Tuning a nanobody against a bacterial phosphatase

The target is a protein from Bacillaceae with a phosphotyrosine protein phosphatase I domain. The site brings both ends of its chain together with neighboring strands, loops and helices, mixing charged and hydrophobic side chains.

Target sequence: MDKKNILVVCTGNTCRSPLAEAYLKKYGSEHVNVKSAGVSAAYGHAISNGSKKVLEKEGIELNHASQPLSEELIQWADEVLTMSSTHKQIVEERYPHQNVSTLQEAAGKEGHDIQDPFGGTDEEYEQTAKMIKKAVKDFLRQS

Starting nanobody: DVQLQASGGGSVQAGGSLRLSCVASQNIESFRSMGWYRQVPGSQRERVALINRSGPKYAGSVEGRFTISRDNAKNSIYLQMNNLKPEDSAVYYCRADLLHTYWGQGTQVTVSS

Modelled complex:
Amino acid sequence: MDKKNILVVCTGNTCRSPLAEAYLKKYGSEHVNVKSAGVSAAYGHAISNGSKKVLEKEGIELNHASQPLSEELIQWADEVLTMSSTHKQIVEERYPHQNVSTLQEAAGKEGHDIQDPFGGTDEEYEQTAKMIKKAVKDFLRQS
Amino acid sequence: DVQLQASGGGSVQAGGSLRLSCVASQNIESFRSMGWYRQVPGSQRERVALINRSGPKYAGSVEGRFTISRDNAKNSIYLQMNNLKPEDSAVYYCRADLLHTYWGQGTQVTVSS
Repeated sequence: MDKKNILVVCTGNTCRSPLAEAYLKKYGSEHVNVKSAGVSAAYGHAISNGSKKVLEKEGIELNHASQPLSEELIQWADEVLTMSSTHKQIVEERYPHQNVSTLQEAAGKEGHDIQDPFGGTDEEYEQTAKMIKKAVKDFLRQS
Repeated sequence: DVQLQASGGGSVQAGGSLRLSCVASQNIESFRSMGWYRQVPGSQRERVALINRSGPKYAGSVEGRFTISRDNAKNSIYLQMNNLKPEDSAVYYCRADLLHTYWGQGTQVTVSS
């Protein structure tokens, strides 16, 4: 079976979507190829310190540079997983034929966006990462 | 494991209509999405229409002319194709998505001018 191309999307591509990318790569490497982007991202920014600390505690390396959402990424993707309903709506408006869901919807959850930890404490980043990791594991379990 | 059976293709003159059907071997509510793709020789498959939990979505070239629908009781999706054009000629494939991607056999649509 061919690996599925998954694009994960948040706002700036520094806090949430790099965590989702890292977990999808770690737990789903035999099933998925993963890239991440942001709906309002600049090129070339590093992963946020809060998210970097979480990954370091878990022994996960991610070479990350932020990138904006683009037509090329959309064409590459089989599915787009967004961190929030707002991101989903933006992607749907820009790319109306693409298969877009929130990560939580794709994981079988309803109603709960993954909160933006930007500007928050290490504990807020850890809680956000825990939500993302659970959703990723649940998503990968649906085969 | 998962099997998809597409049917309903055929030949039609421009301006005509066709309805494609795709029957799944399991409950289609379990898929994250299902859809229709098409391919002309020498090109990659392109997405035509899909349906997920947010509803139907269409490629710009078919919007307003094609309608995707589903019938959960029959484990089926359909593609109603109206006002067909010669550029709609292709092999049409049904696709379903969970973690893995599942493809049906193609059904040929030929639209003559």

Numbering runs sequentially along each chain, without an antibody scheme. All structures and binding outcomes here come from a prediction model, not from experiments.

Initially, the binder's CDR1 and CDR2 loops meet the target around Asn99, with outlying contacts to Glu79, Lys88 and Glu92. CDR3 lies by the target's Lys4, His31, Asp78 and C-terminus. Each design makes swaps in the binder and is compared with the reference, the best design so far.

With S54D/L99Q, predicted affinity decreases. In the reference, CDR2's Ser54 hydrogen-bonds to the target's Lys88, and CDR3's Leu99 packs against the target's His31, Leu140 and Ser143. Aspartate could in principle pair with the lysine, while polar glutamine seems a poor substitute beside a leucine. The model cannot place this design reliably, so both ideas remain conjecture.

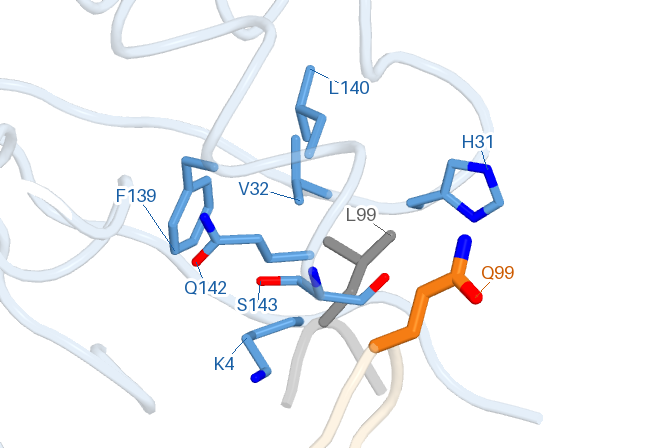
L99Q near target His31, Leu140 and Ser143, with the old side chain gray, the new one orange and target residues blue. In every panel, a dashed line is a polar contact in that particular model; some don't hold up in repeat predictions, and the text doesn't count them.

N52G/L99F scores far below the reference. CDR2's Asn52 normally hydrogen-bonds to the target's Asn99 and the backbone of its Val100, and glycine has no side chain to do so. Phenylalanine keeps binder position 99 hydrophobic but may be too bulky. No dependable pose emerges.

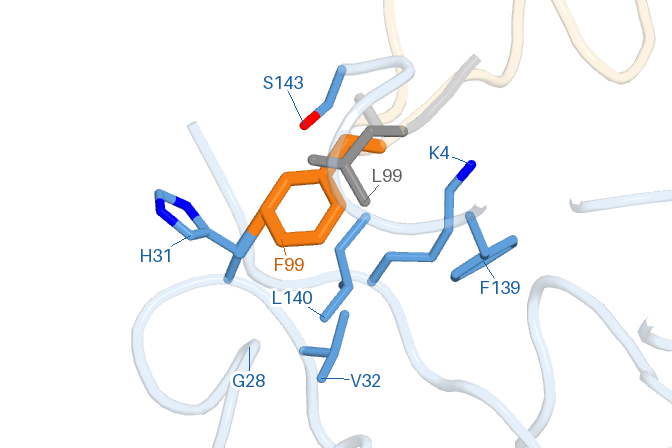
L99F beside target His31, Phe139, Leu140 and Ser143.

L50I/Y58D is predicted to be helpful and becomes the reference. Both swaps sit in CDR2. Isoleucine rests on the target's Asn99 as leucine did, and aspartate, like tyrosine, only grazes the target's Pro96 and His97. Elsewhere, the backbone of binder Ala59 gains a hydrogen bond to target His97 and binder Leu98 reaches target Gln142, although binder Arg95 nears the like-charged target Lys4. A small repositioning may explain the gain.

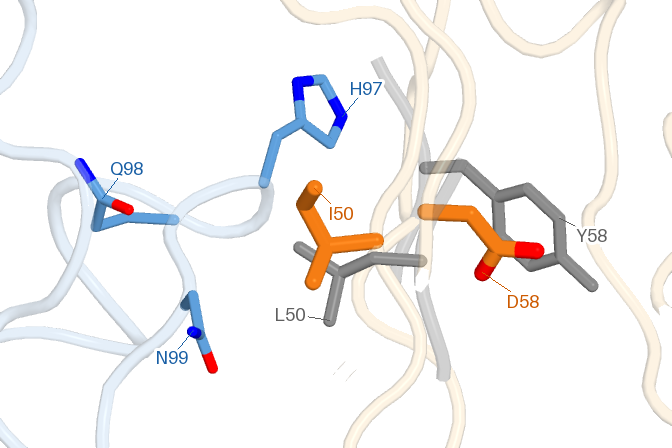
L50I/Y58D with target His97, Gln98 and Asn99.

Predicted affinity falls sharply for N52D/H100R. Aspartate has the shape of the binder's Asn52 but lacks its hydrogen-bond donor. CDR3's His100 by now only brushes the target's Lys4 and His31, and arginine could bring unwelcome positive charge near that lysine. The pose is too uncertain to check either explanation.

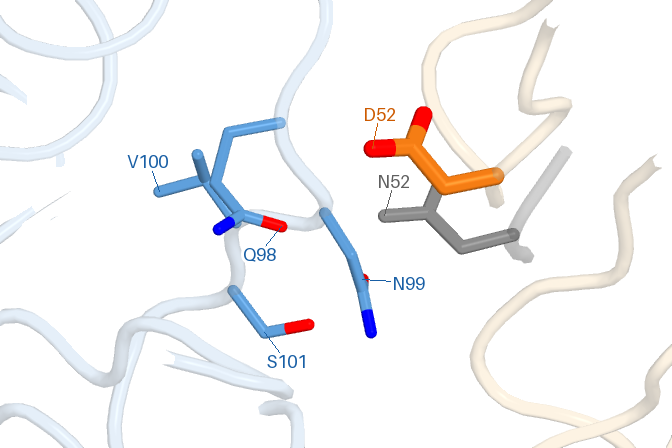
N52D alongside target Gln98, Asn99, Val100 and Ser101.

D58Y/L98R scores below the reference. The restored tyrosine hardly meets the target's His97. In CDR3, arginine keeps Leu98's backbone hydrogen bond to target Lys4 but gives up its packing on target Gln142 and Ser143. Framework Arg47 also loses a bond to the backbone of target Ala77. These losses appear to outweigh new contacts from binder Leu99 and His100.

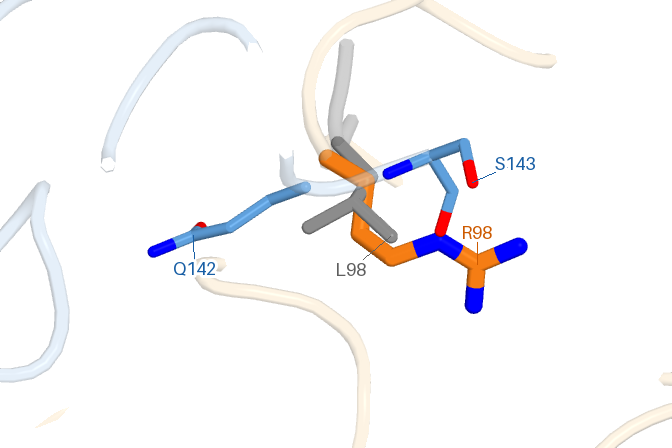
L98R next to target Gln142 and Ser143.

S54Y/L99Q is predicted to be very harmful, and its placement is unresolved. Tyrosine puts a large ring where the binder's small Ser54 bonded to target Lys88, while glutamine again replaces the leucine against target Leu140. Crowding and lost hydrophobic packing are both plausible.

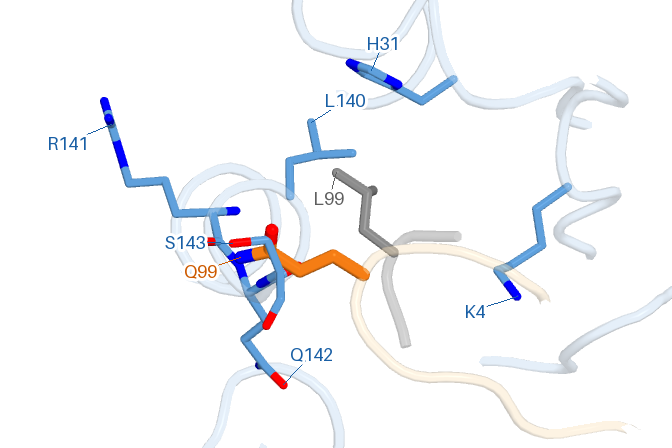
L99Q laid onto the earlier design's pose, near target His31, Leu140 and Ser143.

For R95L/L99N, predicted affinity decreases steeply. Leucine at CDR3 position 95 would end the charge clash with target Lys4, but also the arginine's salt bridge to target Asp78. Asparagine makes binder position 99 polar. The model settles on no clear arrangement, so the cost cannot be divided between them.

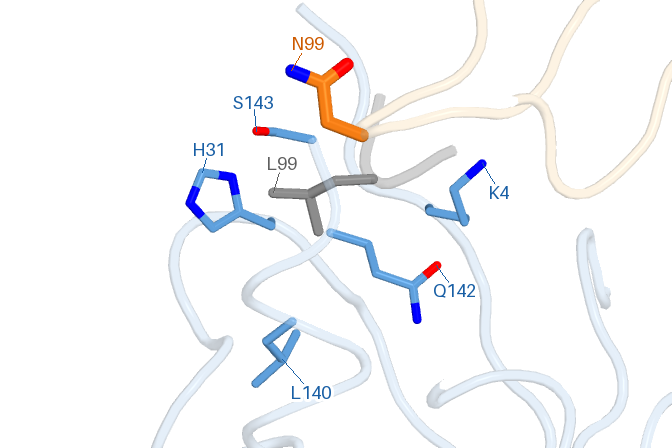
L99N superposed on the earlier design's pose, with target His31, Leu140 and Ser143.

D97N/L99I scores well below the reference. CDR3's Asp97 forms a salt bridge with target Lys4, whereas neutral asparagine makes only glancing contact. Isoleucine still meets the target's His31 and Ser143 but no longer packs on its Leu140. Each swap looks conservative, yet each removes a specific interaction, suggesting that charge and side-chain shape may both matter here.

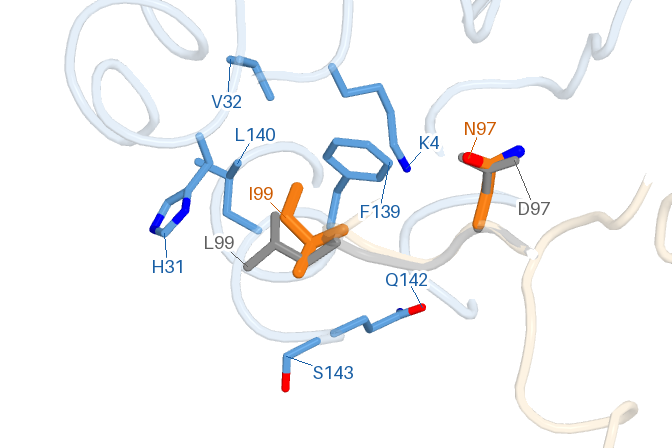
D97N/L99I among target Lys4, His31, Leu140 and Ser143.

S33G/D58L brings a large fall in predicted affinity. Glycine removes the hydroxyl of CDR1's Ser33, a hydrogen-bond partner of target Asn99, and makes the loop more flexible. Leucine replaces an aspartate that had little contact with the target. The lost bond is the more obvious suspect, but there is no trustworthy structure to confirm it.

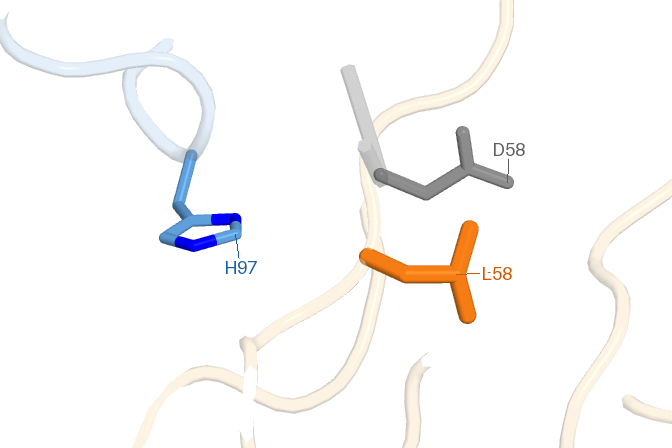
D58L beside target His97.

The model predicts R53G/H100L to be strongly harmful. CDR2's Arg53 only skims target Gln142, and binder His100 is similarly peripheral, so the old contacts do not explain the drop. The new design has no reliable pose either. Glycine might loosen the loop that holds the binder's Asn52 and Ser54.

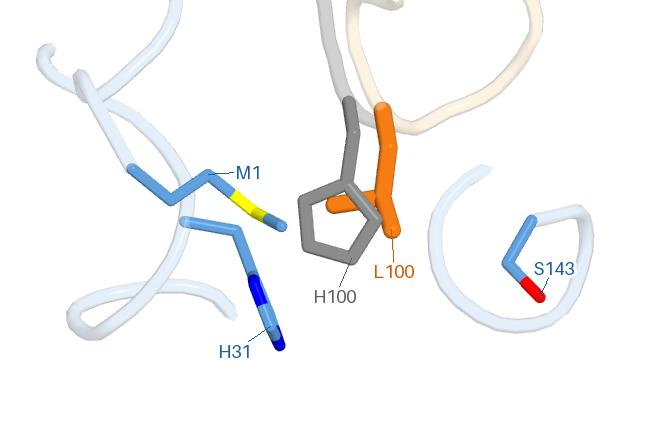
H100L near target Met1, His31 and Ser143.

Predicted affinity falls with I50V/T101Y. Valine still packs on the target's Asn99, and tyrosine in CDR3 lies against target Lys4 and Asp78, where threonine had just a faint contact with the lysine. However, binder Arg32 loses its packing on target Ala106, and binder Leu98 leaves target Gln142. A local gain seems to be paid for elsewhere.

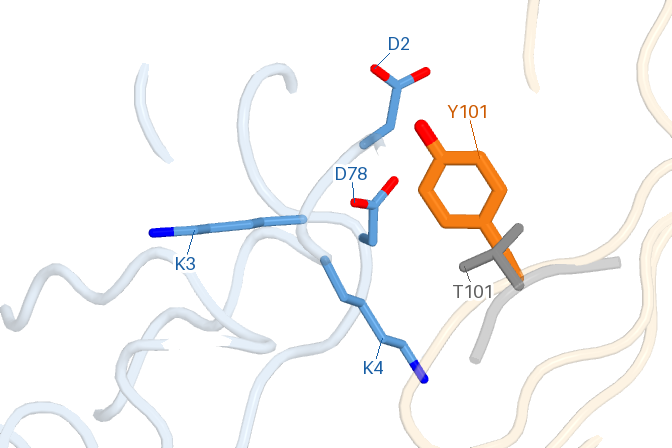
T101Y with target Asp2, Lys3, Lys4 and Asp78.

S33T/L99S lands far below the reference in score, without a convincing docked structure. Threonine retains the hydroxyl of binder Ser33 but adds a methyl group near target Asn99. Serine is much smaller and more polar than binder Leu99, and probably cannot replace its packing on target Leu140.

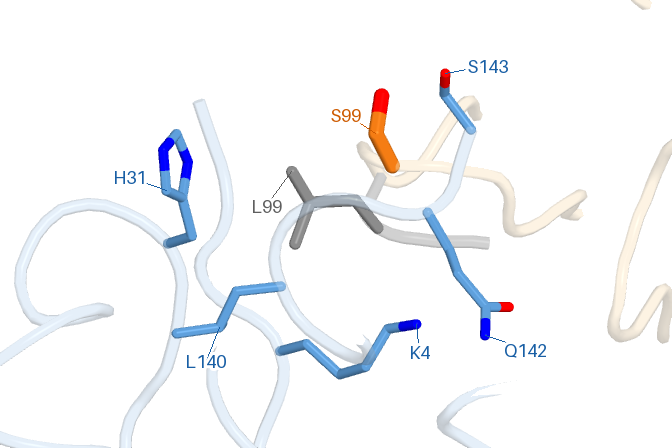
L99S facing target His31, Leu140 and Ser143.

Under D58E/L99F, predicted affinity decreases greatly. Glutamate lengthens a lightly engaged CDR2 side chain while keeping its charge. Phenylalanine again replaces the leucine that fits among target His31, Leu140 and Ser143, and again the pose is uncertain. The repeat casts suspicion on the ring, though it has not been tested alone.

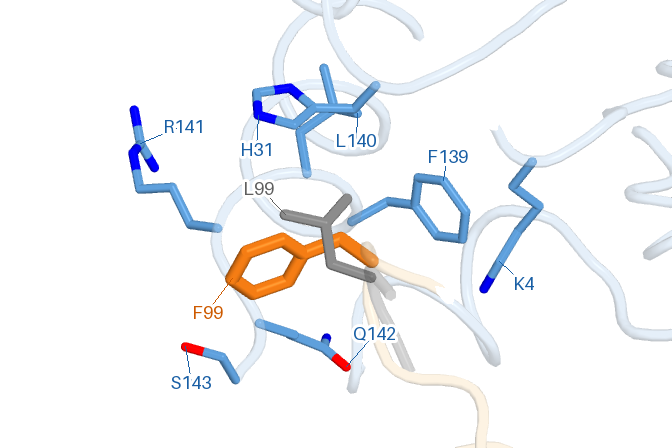
L99F among target His31, Phe139, Leu140 and Ser143.

I50L/T101D is predicted to be harmful. Leucine keeps the packing on target Asn99, the new aspartate forms a salt bridge with target Lys4, and binder Arg47 and Asp58 gain hydrogen bonds to target His97. But binder Ser33 loses its bond to target Asn99, Arg47 its bond to target Ala77, and binder Lys57 its packing on target His97. The extra charge pair apparently cannot compensate.

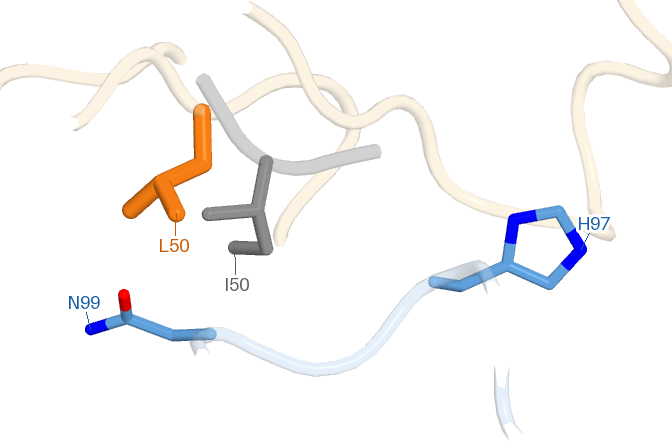
I50L next to target His97 and Asn99.

K57Y/D97F sends the score far below the reference. Aromatic rings replace the binder's Lys57, which pairs with target Glu92, and its Asp97, which pairs with target Lys4. Neither ring can form a salt bridge, a likely reason the model finds no secure placement.

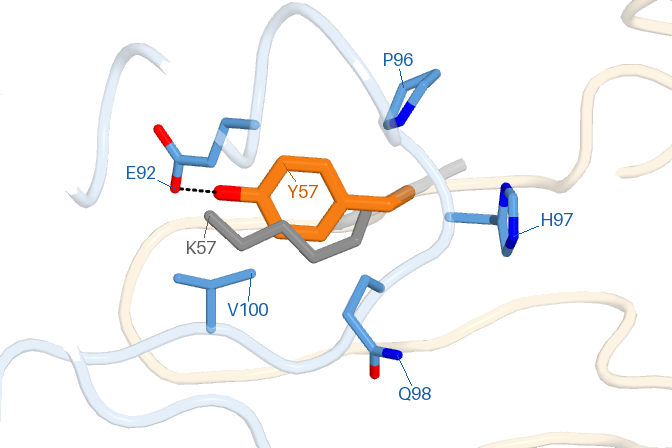
K57Y near target Glu92, Pro96 and His97.

With R32Y/S54W, predicted affinity falls a long way. CDR1's Arg32 forms a salt bridge with target Glu79 while packing on target Ala106 and Phe139. Tyrosine might mimic the packing but not the charge, and tryptophan may crowd the spot where binder Ser54 met target Lys88. The new contacts cannot be read with confidence.

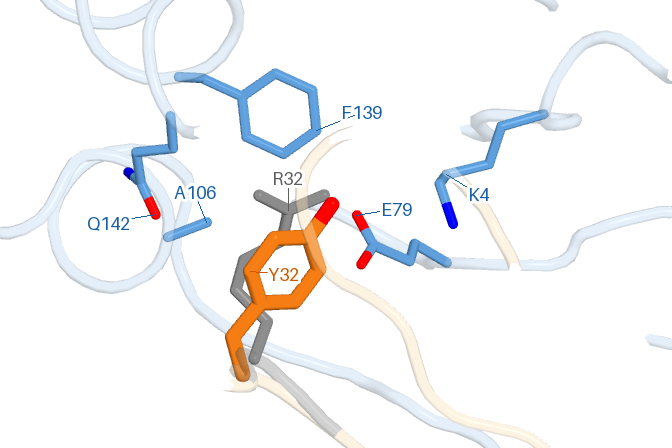
R32Y overlaid on the earlier design's pose, with target Glu79, Ala106 and Phe139.

N52L/D97E is predicted to do substantial harm. Leucine cannot make the side-chain hydrogen bonds of binder Asn52 to target Asn99 and Val100. Glutamate preserves the charge facing target Lys4 but extends its reach. With the pose in doubt, either swap could be responsible.

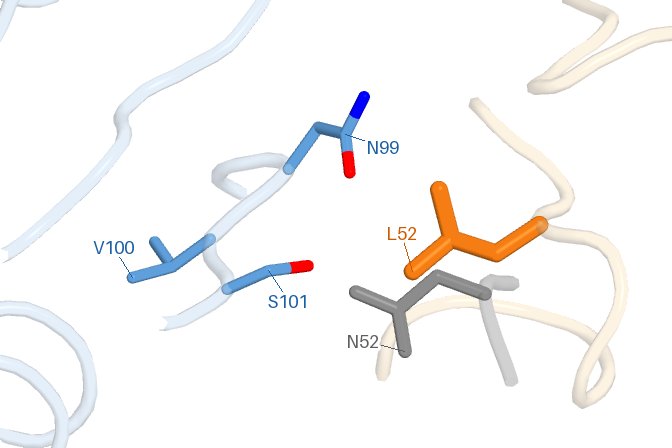
N52L beside target Asn99, Val100 and Ser101.

For H100F/T101M, predicted affinity rises, and both swaps are kept. The old CDR3 residues scarcely reached the target. Phenylalanine now packs on target Met1, His31 and Ser143, and methionine on target Asp2, Lys4 and Asp78. Binder Arg32 gains a hydrogen bond to target Gln142, and binder Arg95 no longer clashes in charge with target Lys4. The pair seems to add packing without sacrificing existing contacts, perhaps helped by methionine's flexibility.

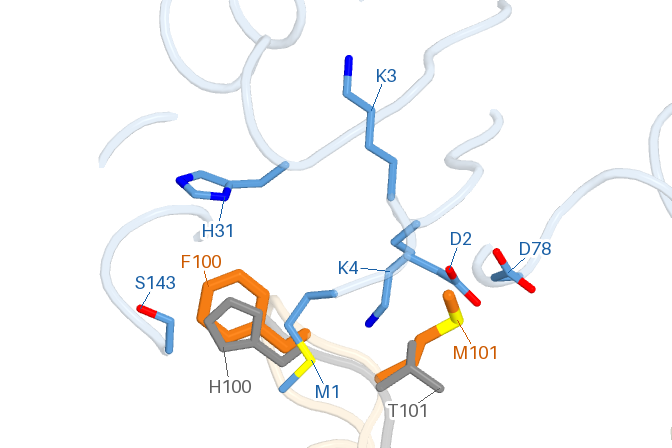
H100F/T101M against target Met1, Asp2, Lys4, His31, Asp78 and Ser143.

The best design overall is therefore L50I/Y58D/H100F/T101M. It scores far above the starting nanobody, and its predicted interface is moderately confident.

Final sequence: DVQLQASGGGSVQAGGSLRLSCVASQNIESFRSMGWYRQVPGSQRERVAIINRSGPKDAGSVEGRFTISRDNAKNSIYLQMNNLKPEDSAVYYCRADLLFMYWGQGTQVTVSS

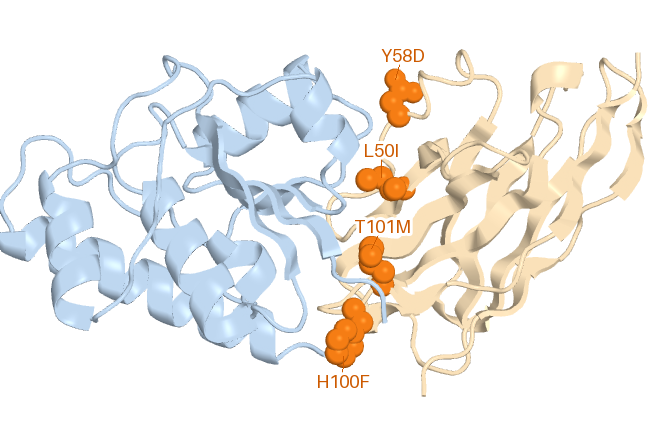
The whole final complex, with the target pale blue, the binder pale orange and side chains that differ from the start as orange spheres.

Because the swaps came in pairs, preferences at single positions are inferences. The predictions favor a binder that complements this target's charges: Arg32 for target Glu79, Lys57 for target Glu92, Arg95 for target Asp78 and Asp97 for target Lys4. They also favor compact hydrogen-bonding side chains, with binder Ser33 and Asn52 at target Asn99 and binder Ser54 at target Lys88. In CDR2, the preferred pairing is Ile50, which packs on target Asn99, with Asp58.

Against the target's chain ends, the predictions favor a hydrophobic stretch of CDR3: Leu98, Leu99, Phe100 and Met101. Every design that replaces binder Leu99 scores lower, whether the substitute is polar, aromatic or simply branched differently. The changes to avoid are removing salt bridges, putting large rings at binder position 54, altering binder Ser33 or Asn52, and adding a contact at the expense of established ones.